# Substitutions in a nanobody against ribosome-binding factor A

The target is ribosome-binding factor A from the Terrabacteria group.

Target sequence: MKPKQAEIAVARTLTAAIAELKDPRVPLIVTVERVQISPDLTQAKVFVSSLGEVAPLLEALQHARGHLQREVARALNLRRTPVLEFLEAGQSPFA

Starting nanobody, numbered sequentially along the chain: EVQLVESGGGTVQPGGSLRLSCEVSGTFIRILALGWDRQAPGKQRELVATIDSDGNTNYADSVKGRFAISRDKDKNTVYLEMNNLKPEDTAVYYCDVFFRDLRTGAYKISWGQGTQVTVSS

Computed backbone of the complex, before any changes:
Amino acid sequence: MKPKQAEIAVARTLTAAIAELKDPRVPLIVTVERVQISPDLTQAKVFVSSLGEVAPLLEALQHARGHLQREVARALNLRRTPVLEFLEAGQSPFA
Amino acid sequence: EVQLVESGGGTVQPGGSLRLSCEVSGTFIRILALGWDRQAPGKQRELVATIDSDGNTNYADSVKGRFAISRDKDKNTVYLEMNNLKPEDTAVYYCDVFFRDLRTGAYKISWGQGTQVTVSS
């Protein structure tokens, strides 16, 4: 699997999984703005934004990190689960 | 605003075949990937297959070699050819669209209503 292909697949999986989280610290509107995956597919940076405060969102994502990593590994059938790092997004170039 | 219209589900015998279809439409979206998910009673929803805008495909291990995802290059229609069906494939199958909302820049995913596939003797 090529890195760009993997980034789209990780972004898809996380967008779906984050939307299903039940943690009250996850605000109603959460945006996955960008995913950067390492060339060897072992690490992924996930840039998120919110209409509310980002700090509670990041805490909730860190709490759910194990679950989210398992979702990525299962959905993408990767040999190794990428380690996810959740970061506050700046202005997105994807607009 | 995205609309997904699924068809092709039904009941078949083990070893049989089905072809699912999903027509995707919407405005102010950039489609990044199309896919199929399934959910059996009492189980978690699982990703079955995806196809991205470059035509790259990915499959769950449980369906590799039996299922094939494809899309119509001229339309936003995605297909799932399911061959050699087994009772374990019984589930509600959902098509999905992963897209960028061009108005907000956000990644979004939407699912169809689902179509029942039942494999029984």

Every structure and outcome here is a computed prediction, not a laboratory measurement.

## Step 1: Arg30 to Ser

Changing binder Arg30 to Ser in CDR1 leaves predicted affinity about the same. Neither side chain keeps a steady contact with the target, which probably explains why the charge is dispensable. The starting design remains the running best.

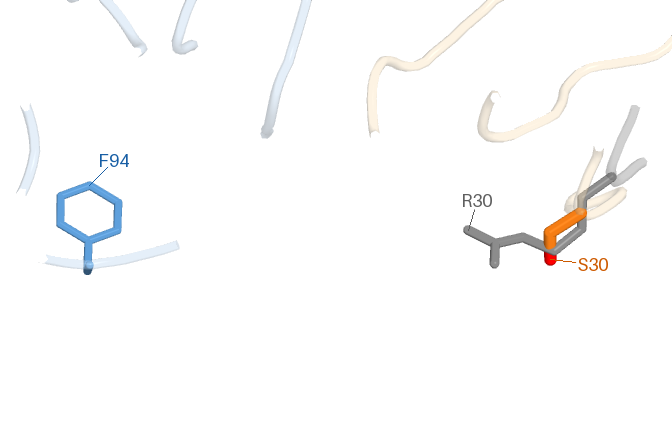
Arg30 to Ser, with the old side chain in gray, the new one in orange and target Phe94 in blue. These views use one predicted model apiece and draw its polar contacts as dashes; some don't hold up in repeat predictions, and the text doesn't count them.

## Step 2: Asp54 to Phe

With Asp54 changed to Phe in CDR2, predicted affinity increases. The aspartate only grazes target Lys4, whereas the phenyl ring rests against both Lys4 and Ile8 on the target helix. These hydrocarbon surfaces plausibly suit a ring better than a short carboxylate. Binder Asp52 also gains contact with target Ile8, and binder Ile109 with target Thr15. Phe54 is carried forward.

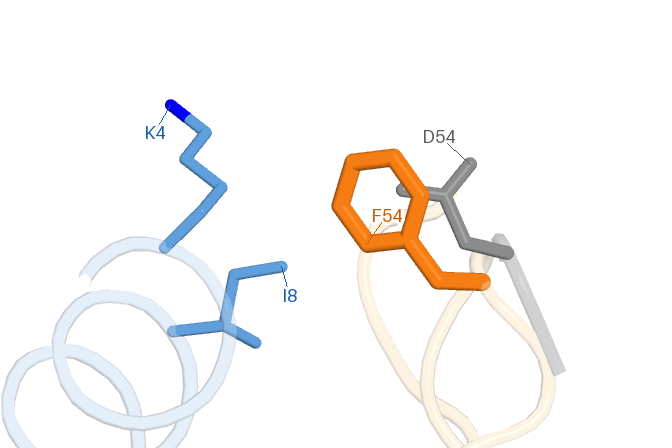
Asp54 to Phe, beside target Lys4 and Ile8.

## Step 3: Ala33 to Leu, Phe54 to Asp, Phe98 to Leu, Phe99 to Tyr

Ala33 to Leu in CDR1, Phe54 to Asp in CDR2, and Phe98 to Leu and Phe99 to Tyr in CDR3 are together predicted to be damaging. Leu33 reaches target Ile8 and Arg12, Leu98 keeps the partners of Phe98, and position 99 stays out of contact. However, Asp54 lets go of the helix, and binder Asp52 loses target Ile8. Removing either interface ring could account for the decline, and the set is dropped.

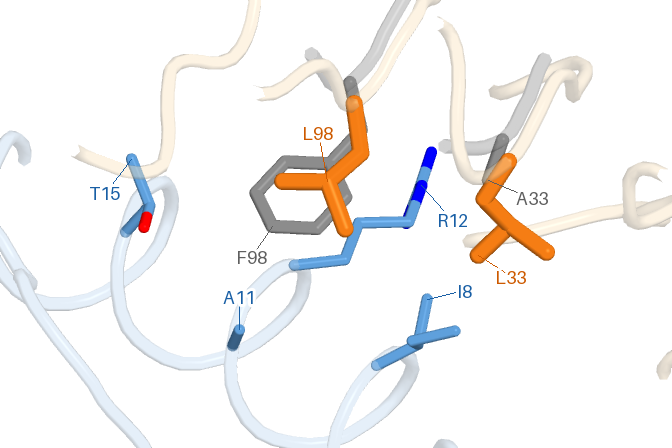
Phe98 to Leu and Ala33 to Leu, with target Ile8, Ala11, Arg12 and Thr15.

## Step 4: Asp52 to Ile, Phe54 to Gln, Phe98 to Thr, Lys108 to Gly

Combining Asp52 to Ile and Phe54 to Gln in CDR2 with Phe98 to Thr and Lys108 to Gly in CDR3 makes the design far less likely to bind, by the model. In the running best, the first three positions all meet target Ile8, while Lys108 brushes target Thr15. The variant cannot be placed reliably, so lost nonpolar cover over the helix is only a possible cause. None of the set is kept.

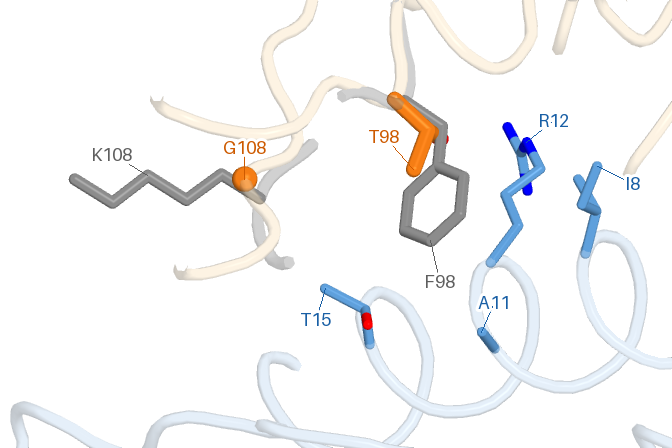
Phe98 to Thr and Lys108 to Gly, laid onto the earlier design's pose beside target Ile8, Ala11, Arg12 and Thr15.

## Step 5: Phe98 to Leu

Phe98 to Leu alone sharply decreases predicted affinity. The ring lies across target Ile8, Ala11 and Arg12, and with leucine no dependable binding arrangement emerges. A broad, flat side chain seems to matter here, so Phe98 stays. The same substitution accompanies a milder loss in step 3, where the other changes may partly compensate.

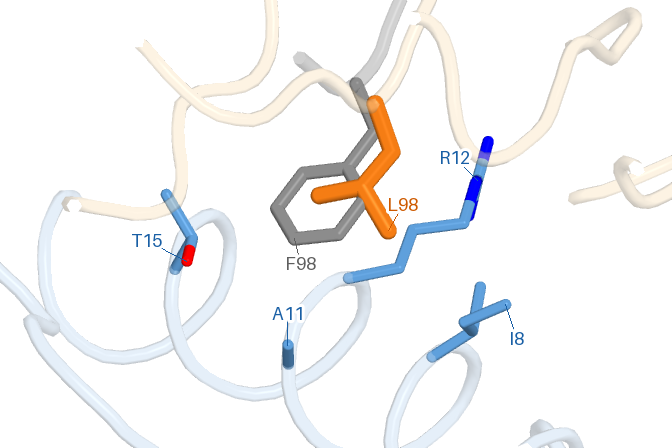
Phe98 to Leu, with target Ile8, Ala11, Arg12 and Thr15.

## Step 6: Thr50 to Ser

Thr50 to Ser in CDR2 is predicted to be tolerated. Threonine has only a glancing contact with target Arg12 and serine has no steady one, suggesting that the methyl group adds little. The running best is unchanged.

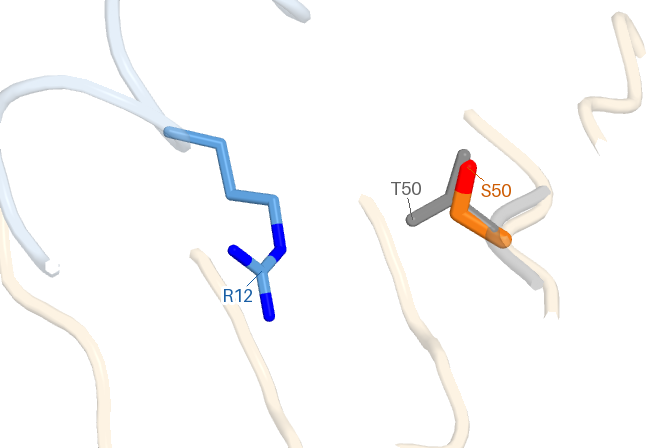
Thr50 to Ser, near target Arg12.

## Step 7: Ile109 to Leu

After Ile109 to Leu in CDR3, the design is about as likely to bind, by the model. Leucine keeps target Arg12 and Ala16 but loses Thr15, and binder Trp111 slips off target Ala16. An aliphatic side chain of the same size apparently serves about as well. With nothing gained, Ile109 stays.

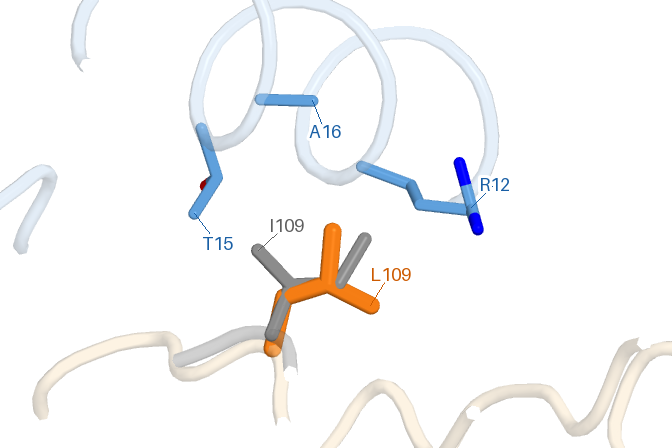
Ile109 to Leu, with target Arg12, Thr15 and Ala16.

## Step 8: Asn58 to Val

Predicted affinity decreases when Asn58 in CDR2 becomes Val. Asparagine forms a hydrogen bond to the backbone of target Ala75. The valine side chain has no polar group for that bond and instead leans on target Met1, apparently a poor exchange. Asn58 is retained.

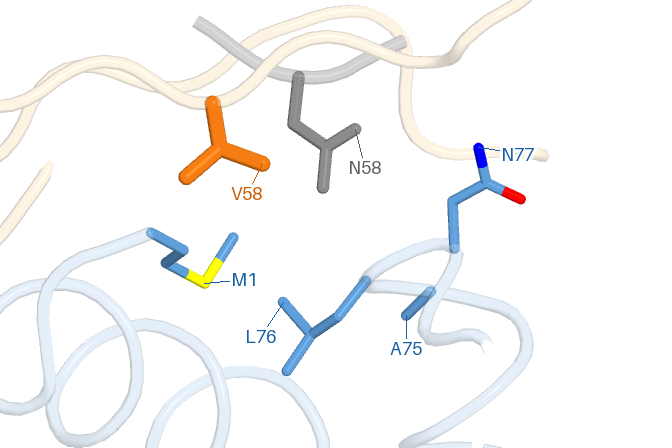
Asn58 to Val, with target Met1, Ala75, Leu76 and Asn77.

## Step 9: Tyr107 to His

Tyr107 to His in CDR3 is predicted to be severely damaging. Tyrosine spans Ala11 on the target helix and Val32, Glu33 and Arg34 on the target strand, and its backbone hydrogen-bonds to that of Val32. The variant has no trustworthy placement and is dropped. Its smaller, more polar ring may fill the space between helix and strand poorly.

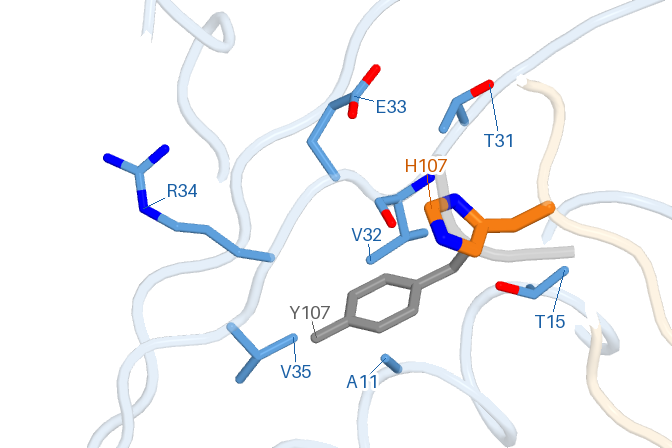
Tyr107 to His, with target Ala11, Thr15 and the strand from Thr31 to Val35.

## Step 10: Ile109 to Phe

Changing Ile109 to Phe brings a large decrease in predicted affinity. Isoleucine fits against target Arg12, Thr15 and Ala16, while the variant yields no reliable complex. Since leucine is tolerated, the rigid ring may be too bulky for this part of the helix. The running best stands.

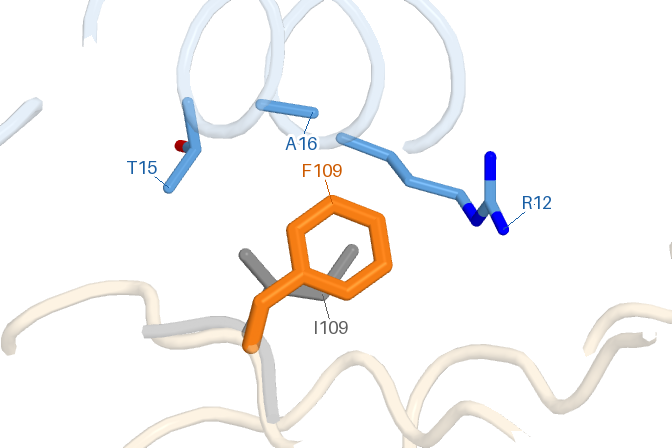
Ile109 to Phe, with target Arg12, Thr15 and Ala16.

## Step 11: Ile109 to Tyr

Ile109 to Tyr makes the nanobody much less likely to bind, by the model. Its placement is too uncertain to show what replaces the isoleucine contacts on the helix. Adding a hydroxyl does not rescue the ring, consistent with a limit on size or shape. Ile109 again stays.

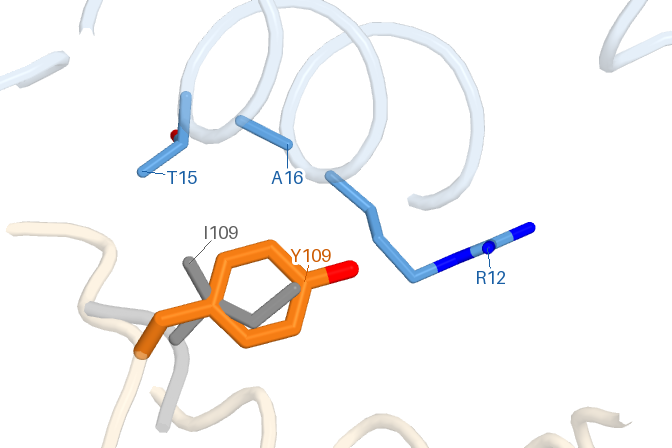
Ile109 to Tyr, with target Arg12, Thr15 and Ala16.

## Step 12: Ala106 to Gly

Ala106 to Gly in CDR3 is predicted to be advantageous. Alanine sits against target Thr31, whereas glycine only skims target Thr31, Val32 and Glu33, so the contacts do not explain the gain. Glycine's backbone freedom might let the loop settle more easily along the strand. Gly106 joins Phe54 in the running best.

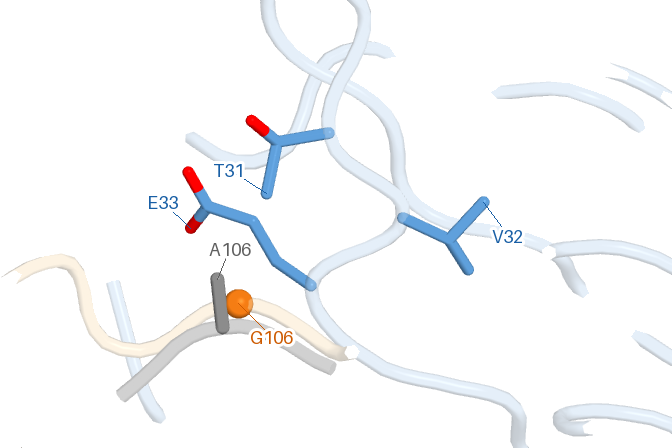
Ala106 to Gly, with target Thr31, Val32 and Glu33.

## Step 13: Ser53 to Ile, Asn58 to Val, Gly105 to Arg, Tyr107 to Leu

With Ser53 to Ile and Asn58 to Val in CDR2, plus Gly105 to Arg and Tyr107 to Leu in CDR3, predicted affinity decreases. Arg105 gains a salt bridge to target Glu33, and binder Thr50 settles against target Arg12. Ile53 loses a faint contact with target Ile8, and position 58 touches the target only lightly before and after. Leu107 keeps the backbone bond to target Val32 but gives up target Ala11 and Arg34. That lost reach may contribute, as may Val58, which is unfavorable alone in step 8. The set is dropped.

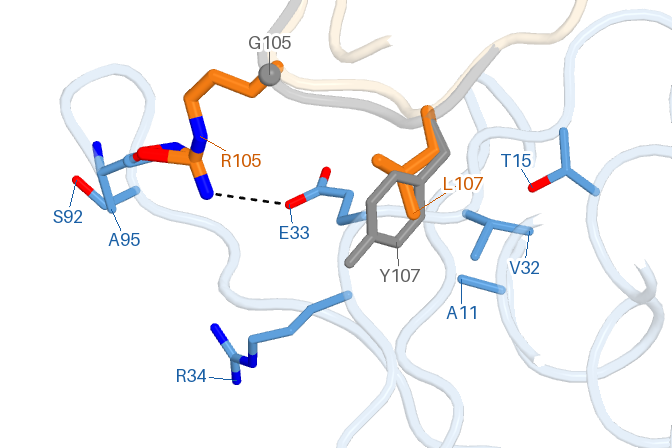
Tyr107 to Leu and Gly105 to Arg, with target residues including Ala11, Val32, Glu33 and Arg34.

## Step 14: Gly55 to Asp, Thr57 to Leu, Tyr59 to Leu, Tyr107 to Phe

Gly55 to Asp, Thr57 to Leu and Tyr59 to Leu in CDR2, with Tyr107 to Phe in CDR3, make the design more likely to bind, by the model. Phe107 keeps the tyrosine's contacts and adds target Thr15. Where Thr57 only grazes target Gln5, Leu57 hydrogen-bonds to it through the binder backbone. Positions 55 and 59 make no steady contact either way. The less polar ring or the new bond could help, but neither is isolated. All four substitutions are carried forward.

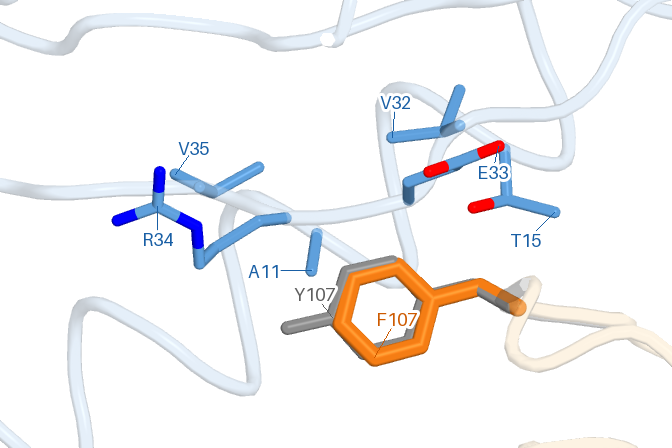
Tyr107 to Phe, with target Ala11, Thr15 and Val32 through Val35.

## Step 15: Phe54 to Asp, Leu57 to Thr, Gly106 to Ala, Phe107 to Tyr

Returning Phe54 to Asp, Leu57 to Thr, Gly106 to Ala and Phe107 to Tyr steeply decreases predicted affinity. Binder positions 52 and 54 lose target Ile8, position 57 loses its bond to target Gln5, and position 107 loses close contact with target Thr15 and Val32, though its backbone bond survives. The hydrogen bond from binder Arg100 to the backbone of target Glu33 also disappears. This agrees with the earlier gains without ranking them, and the running best stands.

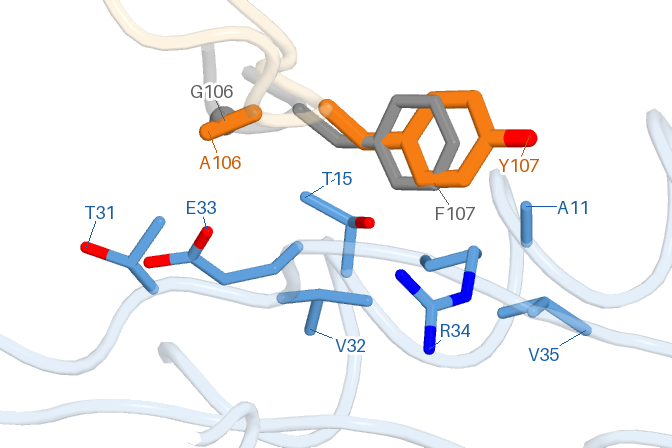
Phe107 to Tyr and Gly106 to Ala, with target Ala11, Thr15 and Thr31 through Val35.

## Step 16: Phe98 to Leu

On the current running best, Phe98 to Leu is predicted to be strongly damaging. This time the complex can be modelled: leucine still meets target Ile8, Ala11 and Arg12 but falls short of Thr15. Together with step 5, this suggests that leucine cannot match the ring's coverage of the helix. Phe98 is retained.

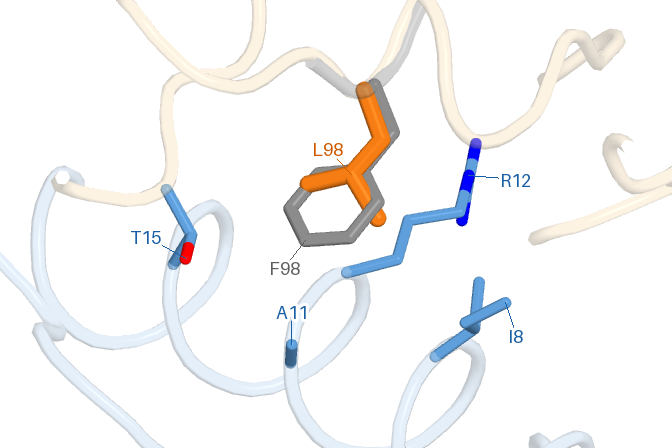
Phe98 to Leu, beside target Ile8, Ala11, Arg12 and Thr15.

## Step 17: Ala33 to Ile, Asp52 to Leu, Leu57 to Lys, Phe107 to Gln

Together, Ala33 to Ile, Asp52 to Leu, Leu57 to Lys and Phe107 to Gln leave the design far less likely to bind, by the model. Ile33 gains target Ile8 and Arg12, but Leu52 shifts from target Ile8 to Gln5, and Lys57 loses contact. Gln107 trades the ring's packing for hydrogen bonds to the backbone of target Val32 and Glu33. Binder Phe54 and Arg100 also lose their partners. Polar bonds may be a poor replacement for the ring, though the cause cannot be separated. Nothing is kept.

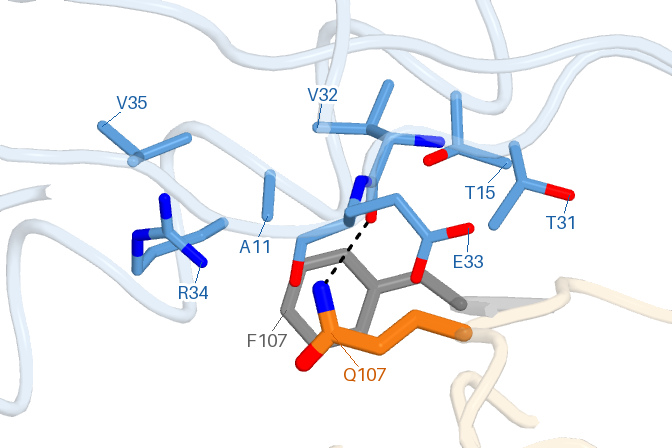
Phe107 to Gln, with target Ala11, Thr15 and Thr31 through Val35.

## Step 18: Phe107 to Trp

Changing Phe107 to Trp greatly decreases predicted affinity. Tryptophan still lies against target Ala11, Val32 and Arg34, but loses Thr15, Glu33 and the backbone bond to Val32. Binder Arg100 loses its bond to target Glu33, while binder Thr50 gains target Arg12. The larger ring probably pushes CDR3 out of line with the strand. Phe107 stays.

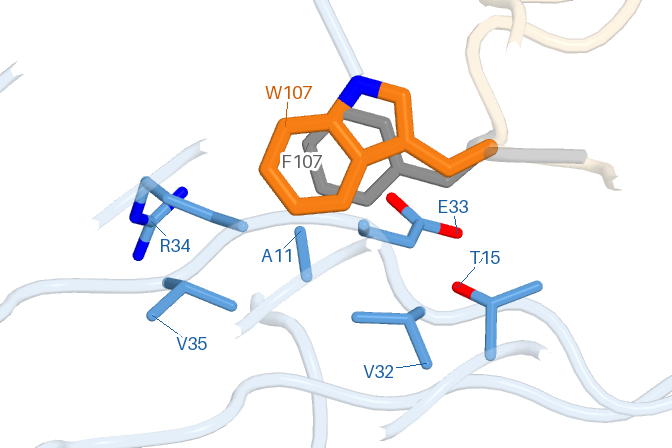
Phe107 to Trp, with target Ala11, Thr15 and Val32 through Val35.

## The final design

The overall best comes from step 14 and carries Asp54 to Phe, Gly55 to Asp, Thr57 to Leu, Tyr59 to Leu, Ala106 to Gly and Tyr107 to Phe. Its predicted affinity is far above that of the start, and its interface is modelled with confidence.

Final sequence: EVQLVESGGGTVQPGGSLRLSCEVSGTFIRILALGWDRQAPGKQRELVATIDSFDNLNLADSVKGRFAISRDKDKNTVYLEMNNLKPEDTAVYYCDVFFRDLRTGGFKISWGQGTQVTVSS

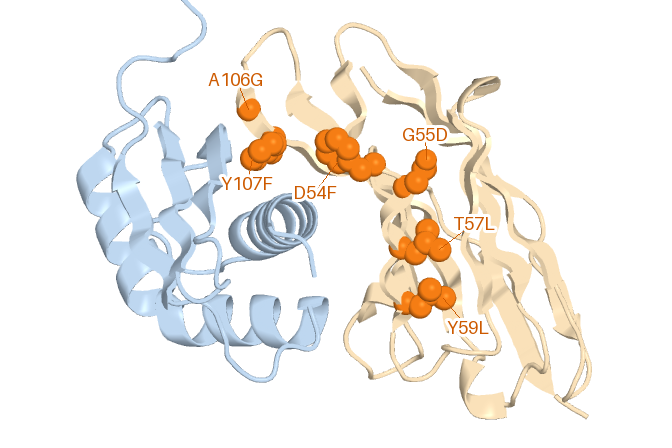
The final complex, with the target in pale blue, the binder in pale orange and the side chains that differ from the start as orange spheres.

## What this target wants from a binder

The predictions favor well-fitted nonpolar cover along the target helix from Ile8 to Ala16: phenyl rings at binder positions 54 and 98, and Ile or Leu at 109. Between helix and strand, they favor Phe or Tyr at binder position 107, preceded by glycine and with its backbone bonded to target Val32.

Polar contacts surround this core. Binder Asn58, preferred over valine, bonds to the backbone of target Ala75, binder Arg100 to the backbone of target Glu33, and the backbone of binder Leu57 to target Gln5. Binder Asp37 and Asp96 form salt bridges with target Arg12, though no step tests them.

The predictions argue against Leu at binder position 98, Phe or Tyr at 109, and His or Trp at 107. In the combinations tried, extra contacts elsewhere do not make up for disturbing the aromatic core.